# Mutating an antibody against a helical site on a bacterial monooxygenase

The site posed a mixed chemical problem. Its helices presented long acidic and basic side chains beside a flat stretch of alanine and glycine, so a binder had to accommodate charges while covering a surface that offered little to grip.

The target was the antibiotic biosynthesis monooxygenase from Marinicaulis: MIVVSGRIVVKEGALKKLRPVMQAMLAASRAEPGCIEYHYGPDLSDPDAFLVLEKWESWETLEAHFEKPHLKAWRAALAGAGLVSRTMWAADERELKEV

The starting design was an antibody Fv: VH: EVKLHQSGAELVNPGASVKISCKAPGYDFTFFYIEWVKQRPGHGLEWIGEIFLRSGKTNYNEKFKDKATFTADTSSNTAYMQLSSLTSDDSAVYYCAKELTLYWGQGTTVTVSS VL: DIELTQSPSSMYASLGERVTITCKASQDVGNKLNWFQQKPGKSPKTLIYHYDLNLDGVPSRFSGSGSGQDYSLIISSLEFEDMGIYYCLQWQSDPETFGGGTKLELK

Predicted starting complex, target first:
């Protein structure tokens, strides 16, 4: 199982305008083959930042995600709104423990 | 954002081929589609297609599938479009673009001599 | 292919005037429509993405509106630098398609 985590920061006030596009991105990504979880969450310490959590069945399903039309649209929306920073990591997780 | 830089103008003979480059320096270019657009007076703007640099996946406008071929060199962050069997109808300005055409290259003028 | 019909094809307007340019799609494009400006000899410059979102750095006098098949670009108060040709683009389905353009000239 592949776990993706990240943090995205946009220019002041841009997140409000992005909300409908963010909702469409979440819905489309959750419908992809091999998508287990896909979440955006607010960063309570920074109103212009949000956190990303994804879970994928395999690297192959994550790689297929990168080229999907809805991801292309989402990256364009981020760029157009004023992306400040985007930090994303993925790990192959072989064992999950409830904590 | 990173500026797209295209190769220079081309003057070519009918029946020849031409290869246009589109470079995005220094950034993680492989996570973007590079899109190609034709602009010609009287015919407006036409989307030729796109390539996802990371995988090499291509999508062509059916109108151009036998005219254009997309390739990429990920080590140099460069996308290429080859136009084959050139005719006077292929004389145009060709743009590369990214992010759903939010950002455009400077254009490459192709002139097919008659 | 989704056809985009722009109106008017050309127009004259005075400084400070409110300008409205329309784009009608042959089918519903789900707000997946962009607007861009092109000046003579220059590459296109995108103004509005996803029907109503201004690209970062685009003046607030530009705005977009619409839904379904009917979209508009509005310039609230025309400035000298706004002369050029305006195009719409749909990306709801491949191939992406463009409107025929609207040439905006100073009266």
């Amino acid at each position: 199982m592949i776990v993706v985590s990240g943090r995205i920061v946009v220019k002041e006030g841009a997140l409000k305008k992005l909300r409908p596009v963010m909702q469409a991105m979440l819905a489309a990504s959750r419908a992809e083959p091999g998508c287990i979880e896909y979440h955006y969450g607010p960063d309570l310490s920074d109103p212009d930042a949000f956190l990303v959590l994804e879970k994928w069945e395999s690297w192959e399903t994550l790689e297929a995600h990168f080229e999907k039309p809805h991801l292309k649209a989402w990256r364009a929306a981020l760029a157009g709104a004023g992306l400040v920073s985007r930090t994303m990591w993925a790990a192959d997780e072989r064992e999950l423990k409830e904590v | 954002e990173v500026k797209l830089h295209q190769s220079g103008a081309e003057l070519v003979n009918p029946g020849a081929s031409v290869k246009i480059s589109c470079k995005a320096p220094g950034y993680d270019f492989t996570f973007f589609y590079i899109e190609w657009v034709k602009q010609r007076p009287g015919h407006g703007l036409e989307w030729i297609g796109e390539i996802f640099l990371r995988s090499g996946k291509t999508n062509y406008n059916e109108k151009f599938k036998d005219k254009a071929t997309f390739t990429a060199d990920t080590s140099s962050n460069t996308a290429y479009m080859q136009l084959s069997s050139l005719t006077s109808d292929d004389s145009a300005v060709y743009y590369c673009a990214k992010e759903l055409t939010l950002y455009w290259g400077q254009g490459t003028t192709v002139t097919v001599s008659s | 292919d989704i056809e985009l019909t722009q109106s008017p094809s050309s127009m004259y307007a005075s400084l400070g005037e409110r300008v409205t340019i329309t784009c009608k799609a042959s089918q519903d494009v789900g707000n997946k429509l962009n607007w861009f400006q092109q000046k003579p000899g220059k590459s296109p410059k995108t103004l509005i993405y996803h029907y109503d979102l201004n690209l970062d750095g685009v003046p607030s006098r530009f705005s977009g509106s619409g839904s379904g098949q009917d979209y508009s670009l509005i310039i609230s108060s025309l400035e000298f630098e706004d002369m050029g040709i305006y195009y719409c683009l749909q990306w709801q389905s491949d191939p992406e398609t463009f409107g025929g353009g609207t040439k905006l000239e100073l009266k």

All structures and effects came from computational prediction, and none was confirmed by experiment. Each round mutated the template, the best design up to that point. Numbering runs sequentially along each chain rather than by an antibody scheme. Antibody residues are marked heavy or light, and unmarked residues belong to the target.

## Round 1: heavy E50->P/heavy F52->I

This CDR-H2 pair was predicted to impair binding severely. Heavy E50 had formed a salt bridge with K72, and heavy F52 had rested against F66 and E67. The variant could not be placed reliably, perhaps because proline removed the charge and constrained the backbone while isoleucine offered no aromatic face.

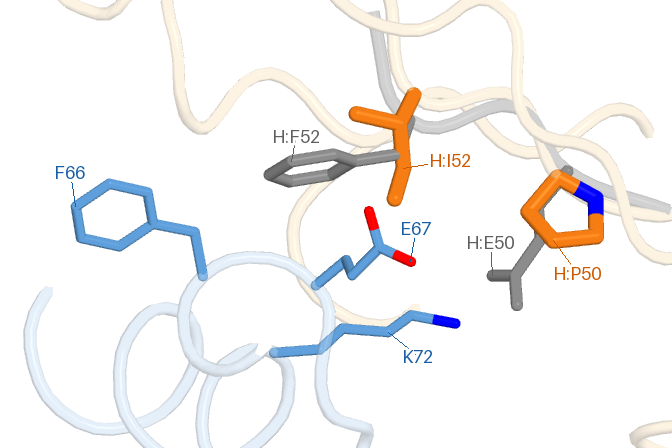
Heavy E50->P/heavy F52->I overlaid on the template pose near F66, E67 and K72, with old side chains gray, new ones orange and target residues blue. The close-ups each come from a single predicted structure, whose polar contacts are dashed; the text counts only contacts that most of the models share.

## Round 2: heavy S55->K/heavy L100->F

These mutations were computed to be strongly unfavorable. Heavy S55 in CDR-H2 had hydrogen-bonded to E67, and heavy L100 in CDR-H3 had fitted against K72, A73 and A76. No dependable binding mode emerged, and either larger side chain may have crowded the interface.

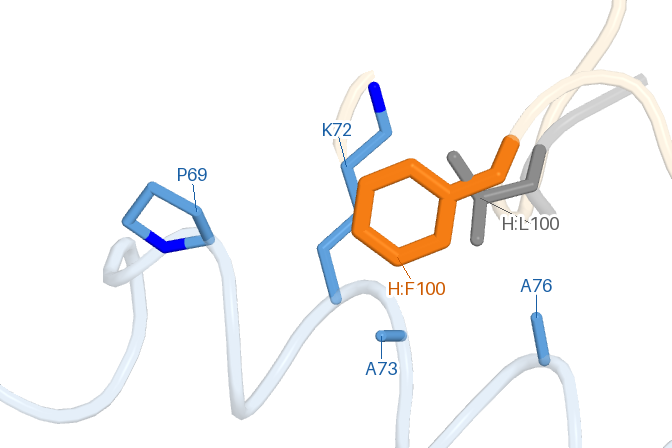
Heavy L100->F overlaid on the template pose beside P69, K72, A73 and A76.

## Round 3: heavy E99->L/light E96->L

The two leucines were predicted to be tolerated, with no real gain, so the template stayed. In CDR-H3, heavy L99 traded a hydrogen bond to the A76 backbone and contact with A79 for nonpolar contact with R75 and A76. In CDR-L3, light L96 gave up the salt bridge to K72, and heavy E35 lost its own. New packing, including heavy F31 against R75, may have compensated.

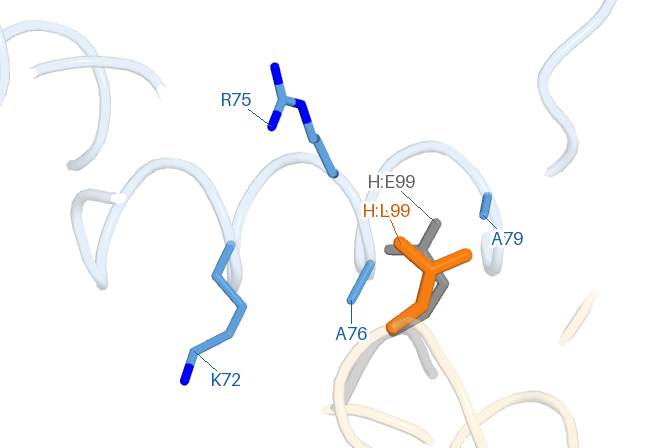
Heavy E99->L with K72, R75, A76 and A79.

## Round 4: heavy F29->Y/light L55->K

Binding was predicted to improve, and this design became the template. Heavy Y29 in CDR-H1 grazed R86, where phenylalanine had made no lasting contact, and light K55 in CDR-L2 only brushed G80, which leucine had covered.

The larger changes lay elsewhere. Heavy E99 gained a salt bridge to R75 and heavy E35 settled against K72, although heavy K98 approached the like-charged R75. Hydrogen bonds to the A76 and A79 backbone disappeared, as did contact with K17. The benefit may have been indirect.

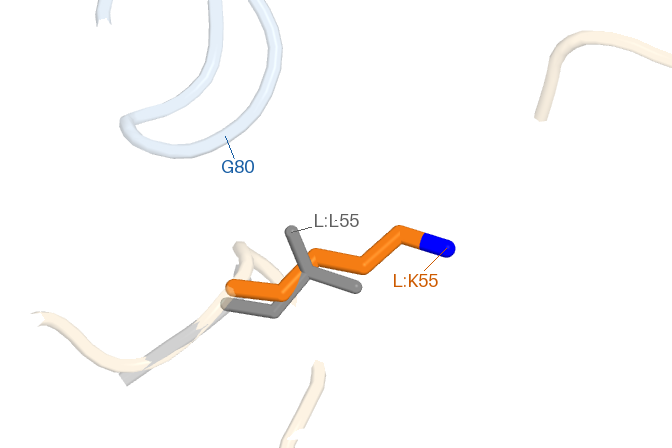
Light L55->K beside G80.

## Round 5: heavy K98->V/light E96->Y

This combination was computed to be unfavorable. Valine removed the CDR-H3 positive charge near R75, and light Y96 lay against K72 in place of a salt bridge. Heavy E35 also lost its packing there. Relieved repulsion and extra contacts at R75 and F66 apparently did not offset the costs.

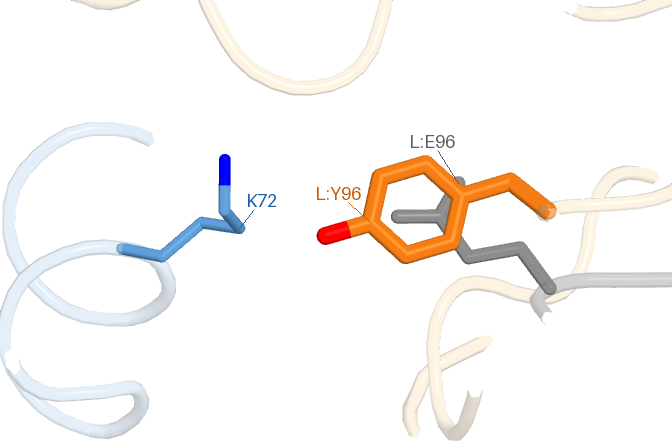
Light E96->Y beside K72.

## Round 6: heavy F31->R/light Y51->A

The pair was predicted to be advantageous and was carried forward. In CDR-H1, heavy R31 preserved contact with F66 and exchanged a backbone hydrogen bond with R75 for a salt bridge to E63. Arginine plausibly suited this spot because its long stem could meet the ring while its tip reached the acid. Light position 51 in CDR-L2 made no lasting contact either way, though an indirect contribution remained possible.

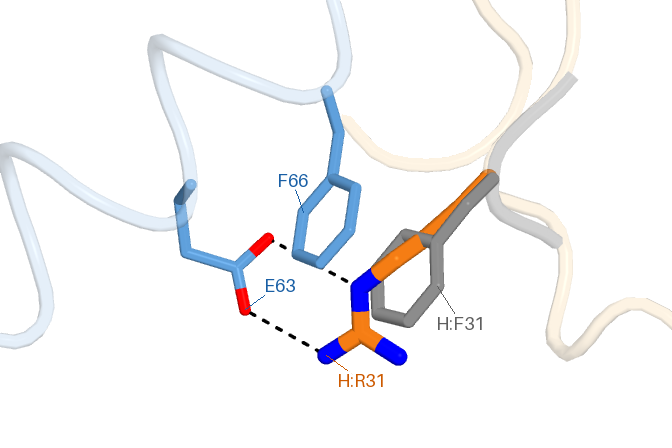
Heavy F31->R with E63 and F66.

## Round 7: heavy E35->F/light Y49->H

Predicted binding was essentially unchanged, and the template was kept. Heavy F35 in CDR-H1 still touched K72, but that salt bridge was lost, along with the one from light E96. In the framework, light H49 covered A77 and G80 without tyrosine's hydrogen bonds to the A77 and A81 backbone. New contacts from light H50 to A73 and A76, and from heavy E99 to A79, may have balanced the losses.

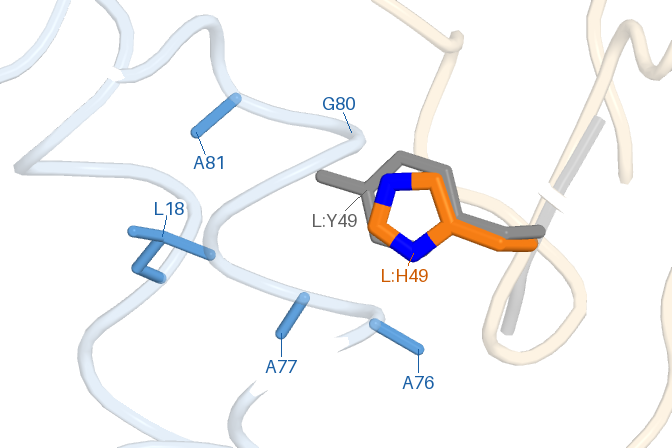
Light Y49->H with L18, A76, A77, G80 and A81.

## Round 8: heavy L100->M/heavy L102->T

These CDR-H3 mutations were predicted to be highly damaging. Heavy M100 retained leucine's partners, but heavy T102 reached only A79 and left A76, while heavy E35 stopped packing against K72. A short polar side chain probably covered the alanines poorly, although methionine could have shared the blame.

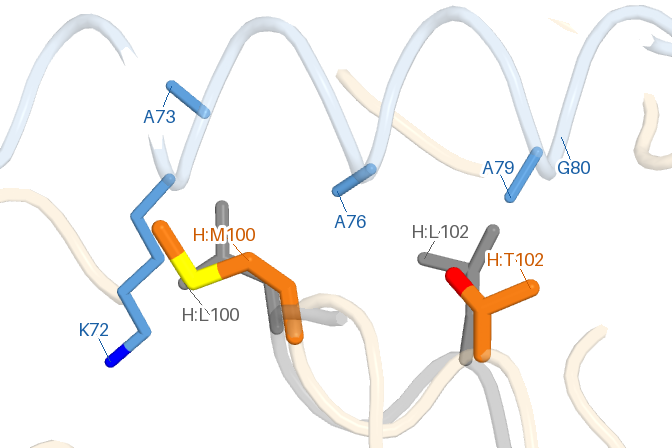
Heavy L100->M/heavy L102->T with K72, A73, A76, A79 and G80.

## Round 9: heavy L102->M/light N31->L

This pair was computed to be favorable and gave the next template. Heavy M102 covered A76 and A79 as leucine had, light position 31 in CDR-L1 stayed out of contact, and light Y49 lost its hydrogen bond to A81. Flexible methionine may have fitted the flat surface better, but the contacts did not explain the gain.

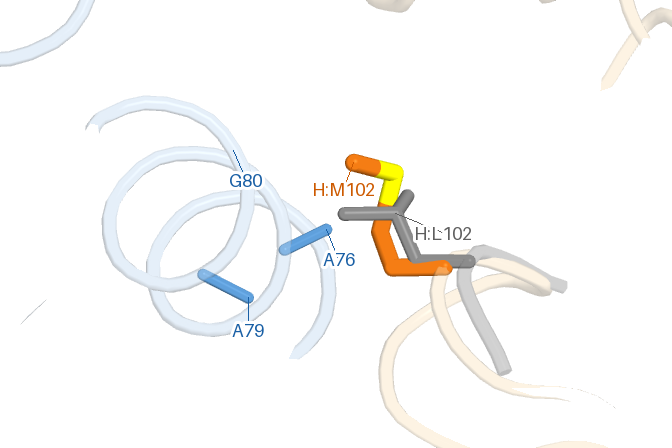
Heavy L102->M with A76, A79 and G80.

## Round 10: heavy Y33->H/light E96->K

A large loss of binding was predicted, with no trustworthy placement. Heavy Y33 in CDR-H1 had spanned E67 and K72 and hydrogen-bonded to the E67 backbone. Histidine probably lacked that reach, and light K96 would have faced K72 with a like charge.

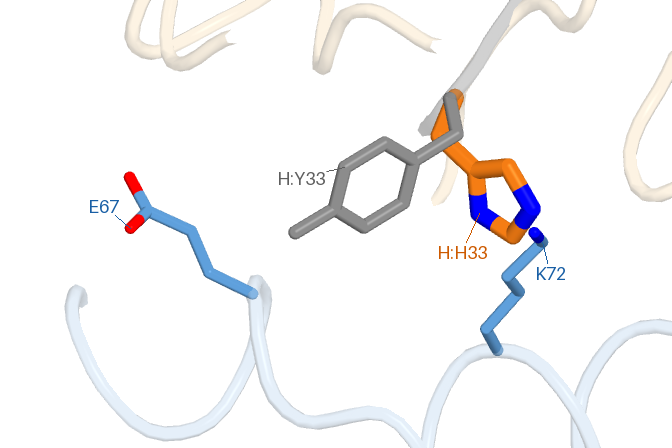
Heavy Y33->H overlaid on the template pose near E67 and K72.

## Round 11: heavy R31->F/heavy M102->L

Restoring both starting residues was predicted to impair binding. Heavy F31 kept F66 and regained the R75 hydrogen bond but lost the E63 salt bridge, while heavy L102 still covered A76 and A79. The earlier gains thus seemed to depend on at least one of these positions.

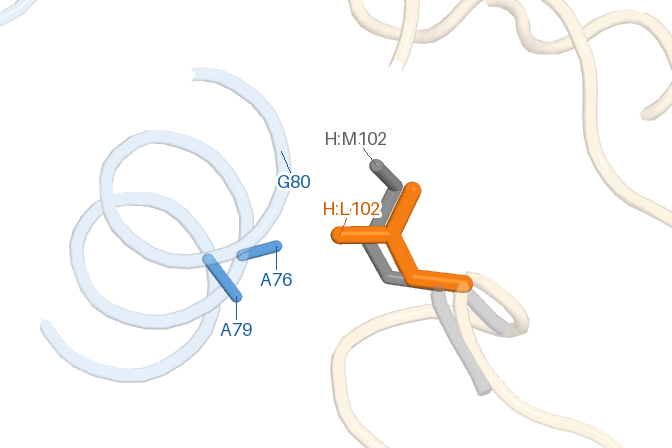
Heavy M102->L with A76, A79 and G80.

## Round 12: light Y49->T/light E96->D

The shorter side chains were computed to be very unfavorable. Light T49 left A77 and merely skimmed A76, and light D96 scarcely reached K72. The antibody shifted, and heavy D28 lost a salt bridge to R75. Since leucine had been tolerated at light position 96, the missing tyrosine ring was a plausible cause.

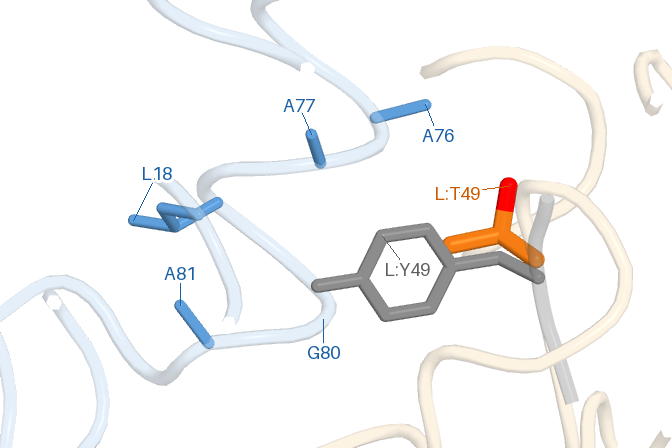
Light Y49->T with L18, A76, A77, G80 and A81.

## Round 13: heavy R31->S/light D56->N

These mutations were predicted to be severely damaging and left the binding mode uncertain. Heavy R31 had engaged E63 and F66. Light D56 in CDR-L2 had formed a salt bridge with K11, touched G82 and made a backbone hydrogen bond with G80. Neutralizing both probably loosened opposite ends of the interface.

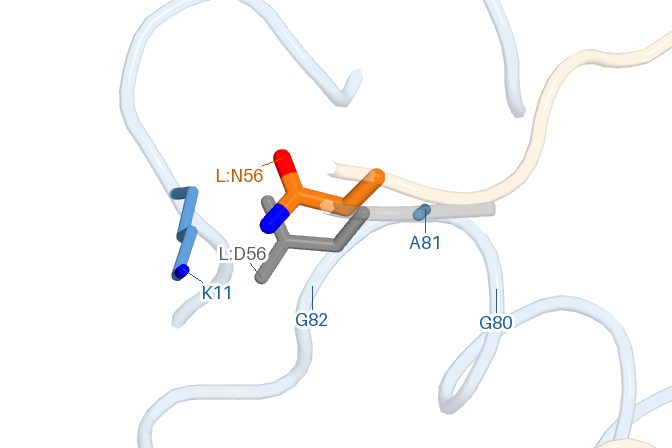
Light D56->N with K11, G80, A81 and G82.

## Round 14: heavy E35->Q/heavy E99->I

Predicted binding was greatly impaired, and no credible arrangement was found. The glutamates had paired with K72 and R75, respectively. Each had been replaced without penalty in other combinations, so the cause may have been their joint loss or these particular side chains.

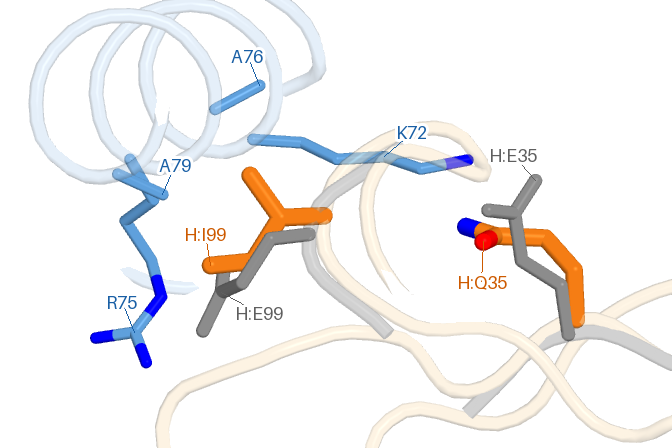
Heavy E35->Q/heavy E99->I overlaid on the template pose near K72, R75, A76 and A79.

## Round 15: heavy F32->L/light Y49->R

The result was computed to be deeply unfavorable, with the complex poorly defined. Heavy F32 in CDR-H1 had only grazed R75, whereas light Y49 had rested on A77. Arginine likely suited that nonpolar patch badly, though leucine might also have disturbed its own loop.

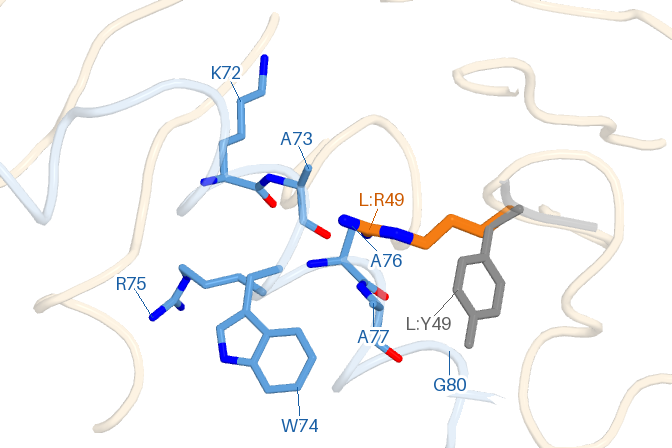
Light Y49->R overlaid on the template pose near K72, R75, A76, A77 and G80.

## Round 16: heavy Y33->Q/heavy F52->H

This pair was predicted to impair binding sharply and could not be positioned with confidence. The original rings had together covered F66, E67 and the stem of K72. Smaller, more polar replacements presumably left that surface poorly matched.

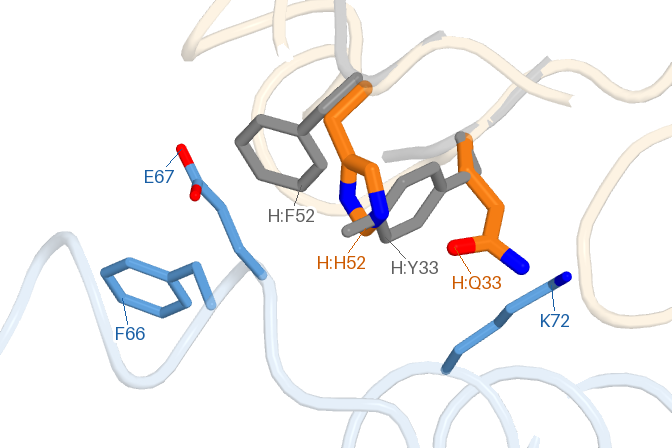
Heavy Y33->Q/heavy F52->H overlaid on the template pose near F66, E67 and K72.

## Round 17: heavy T101->F/light E96->L

Both changes together were predicted to be tolerated, without displacing the template. Heavy position 101 in CDR-H3 remained out of contact. Light L96 again gave up the K72 salt bridge, heavy E35 loosened from K72, and heavy L100 from K72 and A73. That bridge appeared dispensable, perhaps because other acids remained nearby.

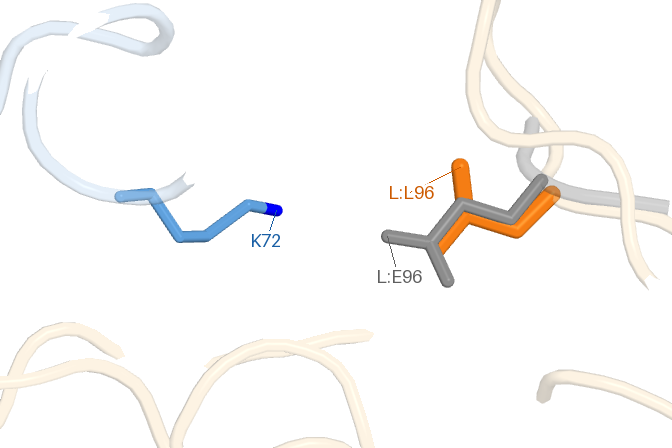
Light E96->L beside K72.

## Round 18: heavy K57->Y/heavy L100->T

These mutations were predicted to be very damaging, leaving no reliable placement. Heavy K57 in CDR-H2 had lain against E67, and heavy L100 against K72, A73 and A76. Tyrosine removed a complementary charge, and threonine probably supplied too little nonpolar surface.

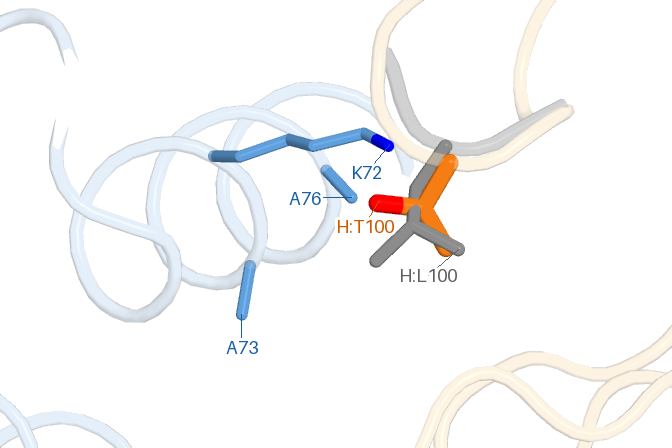
Heavy L100->T overlaid on the template pose beside K72, A73 and A76.

## The final design and the target's preferences

The best design came from round 9: VH: EVKLHQSGAELVNPGASVKISCKAPGYDYTRFYIEWVKQRPGHGLEWIGEIFLRSGKTNYNEKFKDKATFTADTSSNTAYMQLSSLTSDDSAVYYCAKELTMYWGQGTTVTVSS VL: DIELTQSPSSMYASLGERVTITCKASQDVGLKLNWFQQKPGKSPKTLIYHADLNKDGVPSRFSGSGSGQDYSLIISSLEFEDMGIYYCLQWQSDPETFGGGTKLELK

It carried heavy F29->Y/heavy F31->R/heavy L102->M and light N31->L/light Y51->A/light L55->K. Its interface was modelled confidently, and its predicted binding was far better than at the start.

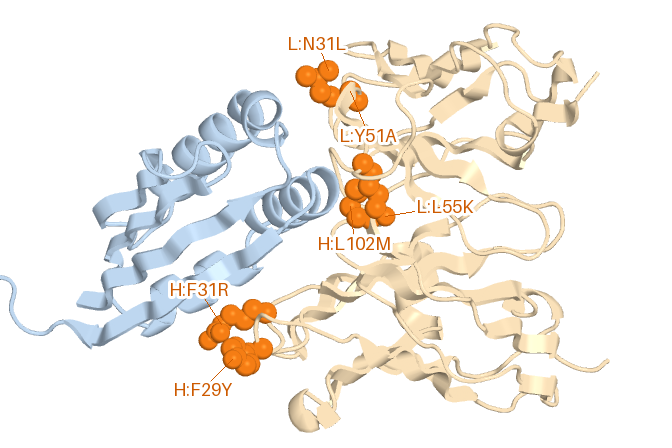
The final complex, with the target pale blue, the antibody pale orange and side chains that differ from the start as orange spheres.

The predictions favored aromatic residues at heavy positions 33 and 52 over F66, E67 and K72, and a ring at light position 49 over A77. Across A73, A76 and A79, they favored nonpolar coverage from heavy L100 and heavy M102. Every variant replacing heavy L100 fared far worse, though each included another mutation.

The preferred charges were heavy R31 and heavy R54 facing E63, light D56 facing K11, and heavy D28 and heavy E99 facing R75. Heavy E35, heavy E50 and light E96 surrounded K72, where some salt bridges could be spared as long as heavy E50 was present, although its role was never isolated.

The predictions argued against short polar or charged residues over the alanines, a positive charge facing K72, loss of the central aromatic rings, and neutralizing both ends of the interface at once.